Variants of a nanobody against a UPF0102 protein

The target was the UPF0102 protein SAMN04488242_1074 from Actinomycetes.

Target sequence: MVRLGKVSRALGNHGERCAARYLETLGLEIVERNWRCPRGELDIVAFDPAEDTLVFVEVKTRSGPGFGSPLEAITYAKARRLYQLALLWLGSSGRRARHIRVDGVGVLFGGGAPQISHIRGIAS

Starting nanobody, numbered sequentially along the chain: QLQLVESGGGLVQAGGSLRLSCTASGSTIFMGWFRQGPGKEREFVASIDVETGPTEYADSVKGRFTISRDNAKNTLYLQMNSLKSEDTAVYYCAAIDARNIDLLVWGKGTRVTVSS

Modelled complex:
Amino acid sequence: MVRLGKVSRALGNHGERCAARYLETLGLEIVERNWRCPRGELDIVAFDPAEDTLVFVEVKTRSGPGFGSPLEAITYAKARRLYQLALLWLGSSGRRARHIRVDGVGVLFGGGAPQISHIRGIAS
Amino acid sequence: QLQLVESGGGLVQAGGSLRLSCTASGSTIFMGWFRQGPGKEREFVASIDVETGPTEYADSVKGRFTISRDNAKNTLYLQMNSLKSEDTAVYYCAAIDARNIDLLVWGKGTRVTVSS
């Protein structure tokens, strides 16, 4: 199976910056980026003040023509794991939001401006 | 709306044991325990993925506390052994509602005091 859509560290870092800017255009405040603990990592933690919701965002970055949606790589098992990591983050941060949500943001780099896809509530 | 009711808190001597319970009024997909000690921020204690079984523990309680669930009674437990004065806190049950997965629901808490 040919490995398609592999992203370099630099391109992945740029994809996360694009995702963060996109989330800010939606009115979300970026609270944390690249949080790590021994049990895993979270790409972006954002806060939606209008809905009193902490949003845990998994970012997938792809480049080149012919690739499918970056978000197709987020499996059910990964989404469940992200909820566990979100609970760990809540305990380390001391934040007390009424709601939490796990989102996926795909960033596709090709000719021209990056294409953003966003699924709200991956495991809903 | 999903509601959570904790019980089982109390006064216990250091080295002792206590079992907390949390009964949920509806279906959940994740449940867990958090605690808030005097003058401290609320911190994670333990969690369980209700559907698939995996558990997580804070390093400070690993090996001493055990989270478990009775699906028939829709009840989450926290067995706390070898209690230390640092475990003194209000313990809060938390759950994610199966019918509204973006809703994180908290109980009112149950107080645990560990005397030296």

All structures were computer models, and all effects on binding were predicted from them rather than measured.

Round 1 made L104Y in the nanobody's CDR3 loop, where leucine lay lightly against target L87, L90 and A97 to I100. The result was a large predicted loss. The variant could not be placed reliably, perhaps because the site lacked room for a ring.

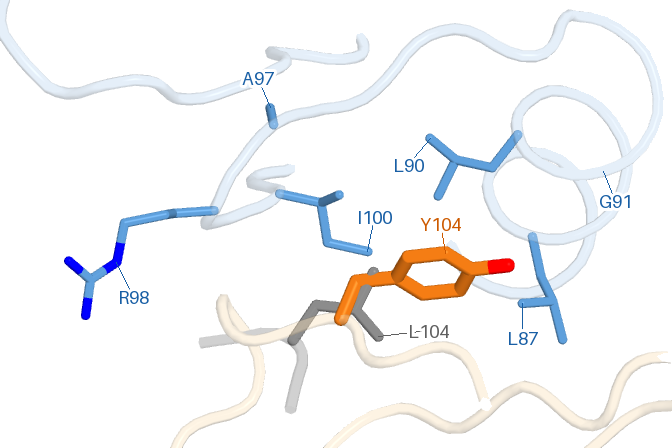
L104Y near target L87, R98 and I100, with the old side chain gray, the new one orange and target residues blue. Only one of the repeated predictions is pictured each time, with dashes for its possible hydrogen bonds; the text follows the consensus of the predictions, so the two can differ.

Round 2 paired D49Y in CDR2 with L103I in CDR3. The aspartate had formed a salt bridge with target R80, while the leucine grazed target R98, H99 and I100. The pair was far inferior by the score. No dependable complex emerged, and neither mutation could be blamed alone.

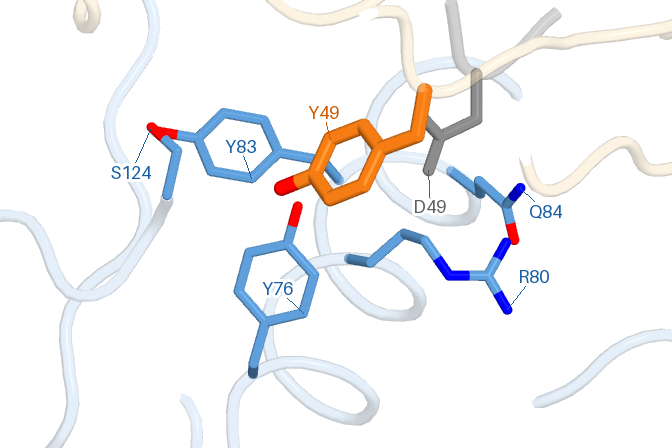
D49Y beside target Y76, R80 and Q84.

Round 3 introduced I101L in CDR3, where isoleucine rested on the target's terminal S124. The modelled interaction got stronger, and this variant replaced the start as the running best. Leucine kept the same partner, so the contacts did not explain the gain.

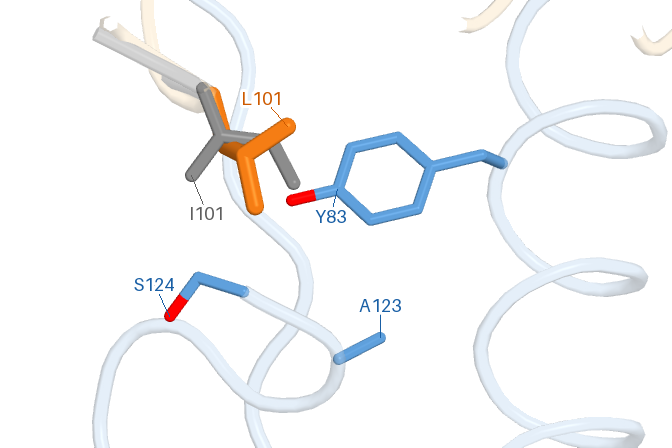
I101L with target Y83, A123 and S124.

Round 4 tried L104W, replacing the leucine that skimmed target L87, L90 and R98 to I100. It was predicted to weaken binding greatly. As with tyrosine, the nanobody's placement was uncertain, again suggesting too little space for an aromatic side chain.

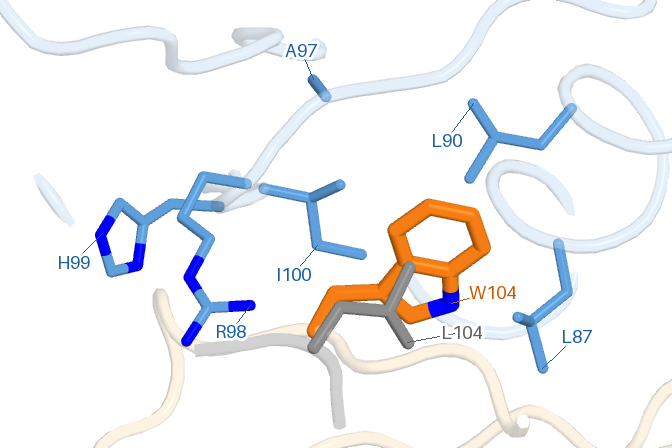
L104W among target L87, L90 and I100.

Round 5 combined E56F, at the edge of CDR2, with D102R in CDR3. The glutamate had touched target L88 and formed a salt bridge with R39; the aspartate had backbone hydrogen bonds to target H99 and I100. A predicted gain made this the running best. F56 lay against target R39, Q84 and L85, while R102 kept the I100 bond and reached target S124. Better cover of the helix may have outweighed the lost salt bridge, but either mutation could have been responsible.

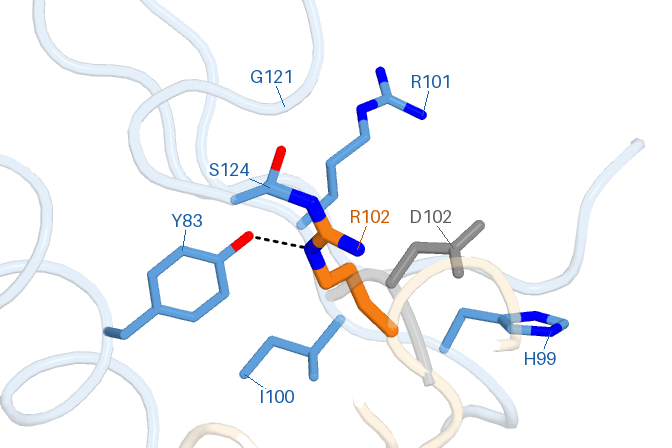
D102R with target H99, I100 and S124.

Round 6 made L103W, where leucine rested against target R98 and H99. The modelled interaction got much weaker. Tryptophan retained only H99, and despite some new contacts elsewhere, nanobody F44 lost target L87 while P54 and F56 lost target Q84. The bulky ring may have shifted the nanobody along the helix.

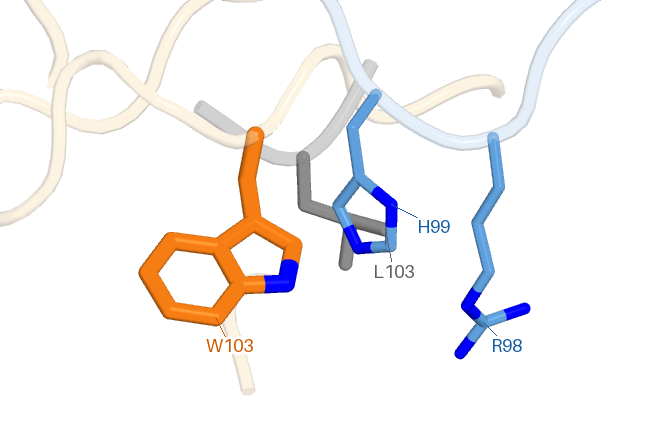
L103W beside target R98 and H99.

Round 7 tested F30I in CDR1, where phenylalanine lay across R80, Y83 and Q84 of the target helix. The variant was far superior by the score and became the running best. I30 touched only Q84, but its neighbour I29 now settled onto R80 and Y83. Nanobody Q36 also gained a hydrogen bond to target R96, although L103 lost its packing. The smaller side chain probably let CDR1 seat better.

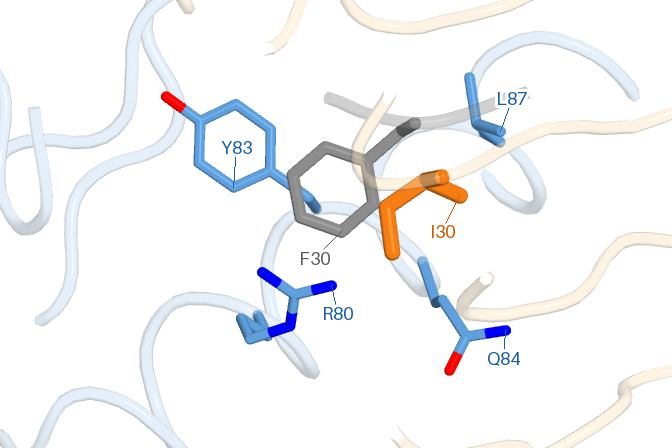
F30I facing target R80, Y83 and Q84.

Round 8 applied D49S to the nanobody aspartate paired with target R80. A large predicted loss followed. Serine only brushed R80 and Q84, and nanobody F34, Q36 and E51 also lost contacts. A neutral hydroxyl apparently could not replace the charged anchor.

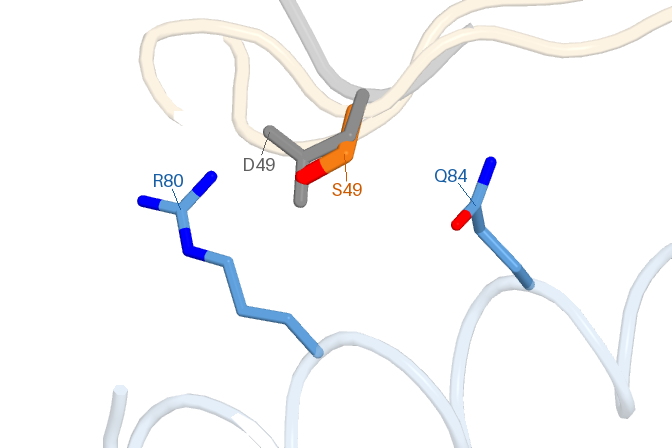
D49S with target R80 and Q84.

Round 9 joined F56N with L101S. The phenylalanine had covered target R39, Q84, L85 and L88; the leucine had touched target S124 and made a backbone hydrogen bond to Y83. Together the mutations were predicted to weaken binding. N56 kept R39 and hydrogen-bonded to Q84 but left the target leucines, while S101 still engaged Y83 and S124. Reduced hydrophobic surface at either position was a possible cause.

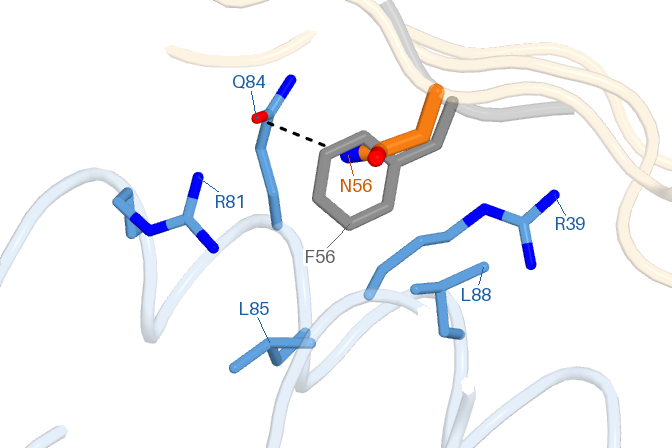
F56N near target R39, Q84, L85 and L88.

Round 10 made D49G, removing the side chain that bridged to target R80. This variant was far inferior by the score. It had no trustworthy docked arrangement, probably owing to the missing charge and perhaps to a looser backbone.

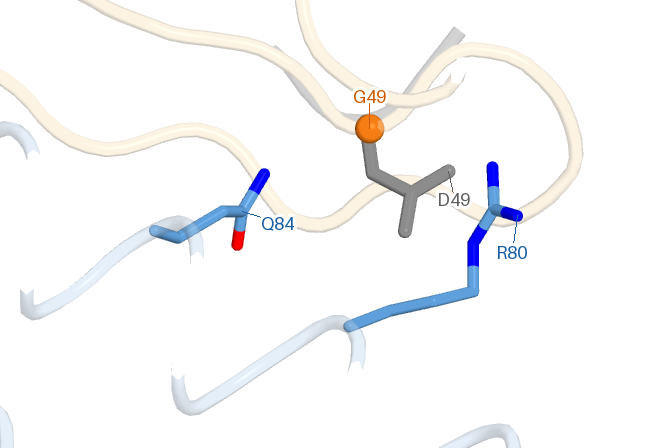
D49G beside target R80 and Q84.

Round 11 tried F56Y, adding a hydroxyl to the ring lying on target R39, Q84, L85 and L88. Predicted binding was essentially unchanged, and the running best kept phenylalanine. Tyrosine retained all those partners except L85, suggesting that this contact was dispensable.

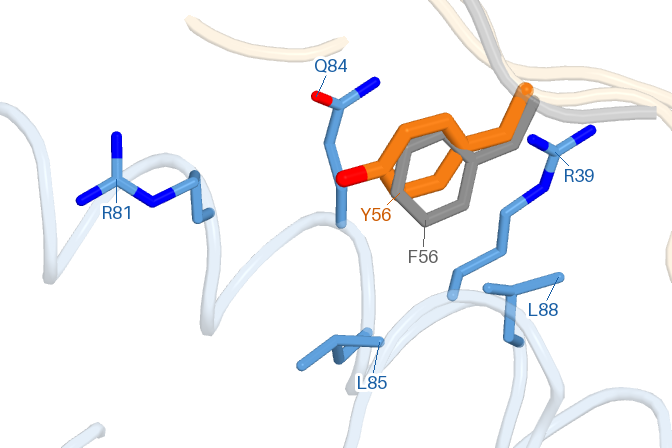
F56Y with target R39, Q84, L85 and L88.

Round 12 combined R102Y and L104R. In the running best, R102 sat near the like-charged target R101 and bonded backbone to backbone with target I100. L104 made a similar bond with target R98 and nestled against L87, R98 and I100. The modelled interaction became much weaker. Both backbone bonds vanished, leaving Y102 against target H99 and R104 scarcely reaching it. A charge in the leucine's hydrophobic site may have disrupted the pairing, though neither mutation was tested alone.

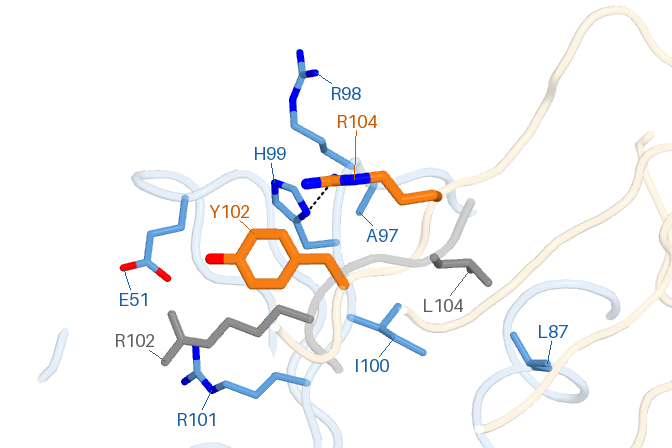
R102Y and L104R near target L87, R98, H99 and I100.

Round 13 introduced E51S in CDR2, where glutamate hydrogen-bonded to target Y76 and lay along R80 in a salt bridge. The variant was about level by the score and was not carried forward. Serine hydrogen-bonded to R80 instead, which apparently sufficed while nanobody D49 supplied a negative charge.

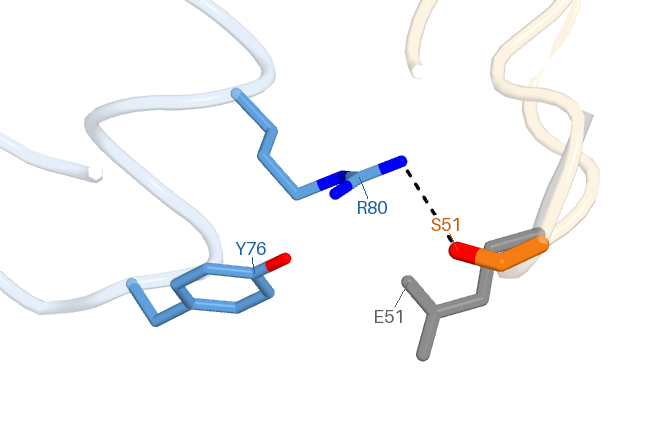
E51S beside target Y76 and R80.

Round 14 made I96M at the base of CDR3, where isoleucine contacted target Y83 and I100. The outcome was a predicted loss. Methionine kept both partners, but nanobody I29 and L101 lost their contacts with Y83. The compact, branched isoleucine may have better supported the packing around that tyrosine.

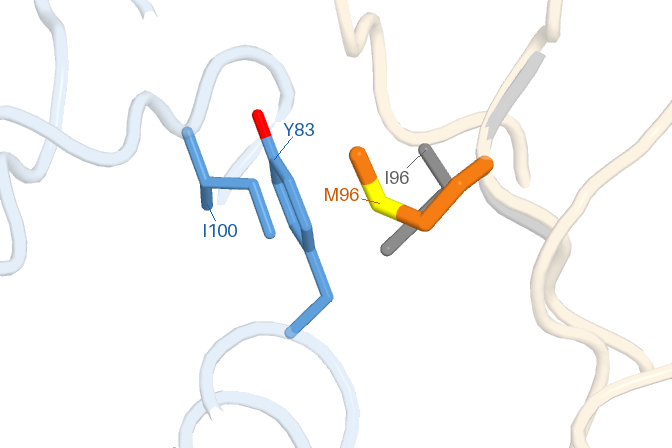
I96M with target Y83 and I100.

Round 15 paired D49N with F56L, changing the salt-bridge partner of target R80 and the ring covering target R39, Q84, L85 and L88. The pair was predicted to weaken binding sharply. N49 hardly reached R80, nanobody I29 lost its backbone bond to that arginine, and L56 kept only R39 and Q84. Earlier results at position 49 pointed to the lost charge, although F56L may have contributed.

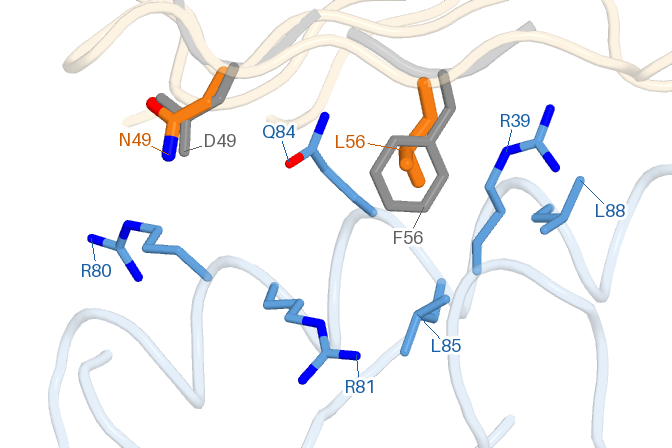
D49N and F56L near target R39, R80 and Q84.

Round 16 tested F56H, putting a more polar ring where phenylalanine met target R39, Q84, L85 and L88. The modelled interaction held roughly steady, and F56 stayed. Histidine lay against R39 and Q84 and hydrogen-bonded to both, possibly offsetting the lost leucine contacts.

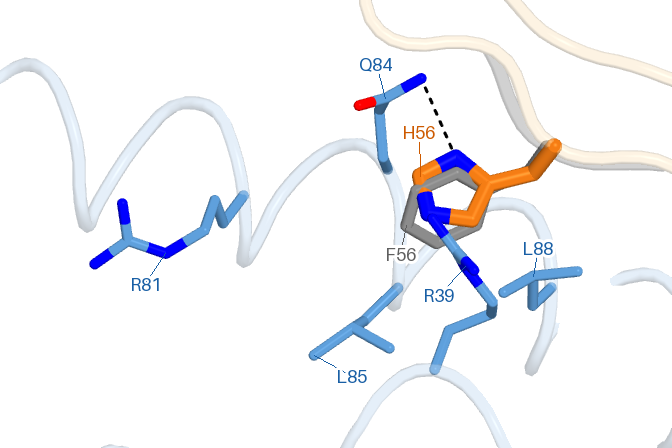
F56H beside target R39, Q84, L85 and L88.

Round 17 made F56Q, replacing the ring on that same target patch with a flexible amide. There was no clear predicted gain or loss, so the running best stood. Glutamine reached target R39, Q84 and L88, implying that an aromatic ring was not required.

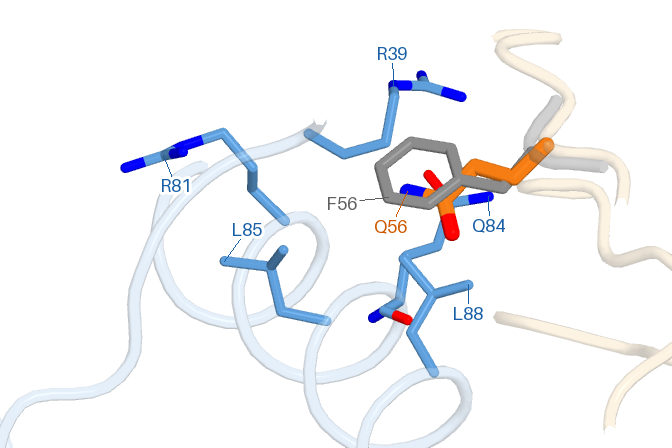
F56Q with target R39, Q84, L85 and L88.

The best design overall came from round 7 and carried F30I, E56F, I101L and D102R. It was far superior to the start by the score, and its interface was modelled with confidence.

Final nanobody: QLQLVESGGGLVQAGGSLRLSCTASGSTIIMGWFRQGPGKEREFVASIDVETGPTFYADSVKGRFTISRDNAKNTLYLQMNSLKSEDTAVYYCAAIDARNLRLLVWGKGTRVTVSS

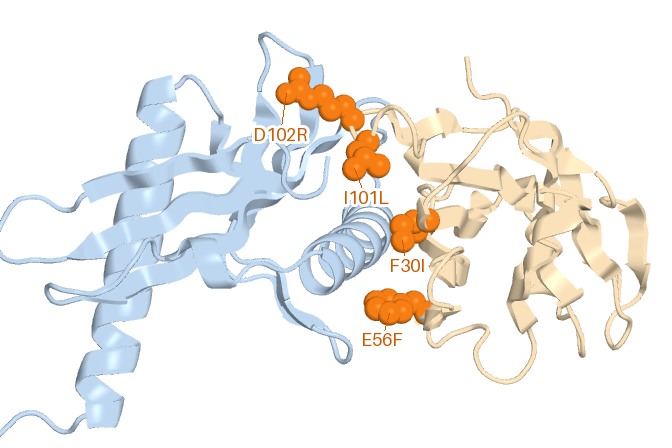
The final complex, with the target pale blue, the nanobody pale orange and side chains that differ from the start as orange spheres.

The predictions favored a binder that held both the target helix from R80 to G91 and the segment from R98 to I100. On the helix, they called for aspartate at nanobody position 49, opposite R80, and isoleucine rather than phenylalanine at 30. Nanobody F34 and F44 covered the helix's leucines but were never varied. In CDR3, they favored isoleucine at 96 and leucine at 101, 103 and 104, with the backbones of 102 and 104 paired to target I100 and R98. Nanobody position 56 accepted phenylalanine, tyrosine, histidine or glutamine, and 51 accepted glutamate or serine. The changes to avoid, by these predictions, were removing the charge at 49, placing bulky aromatics at 103 or 104, using methionine at 96, and the combinations F56N with L101S and R102Y with L104R.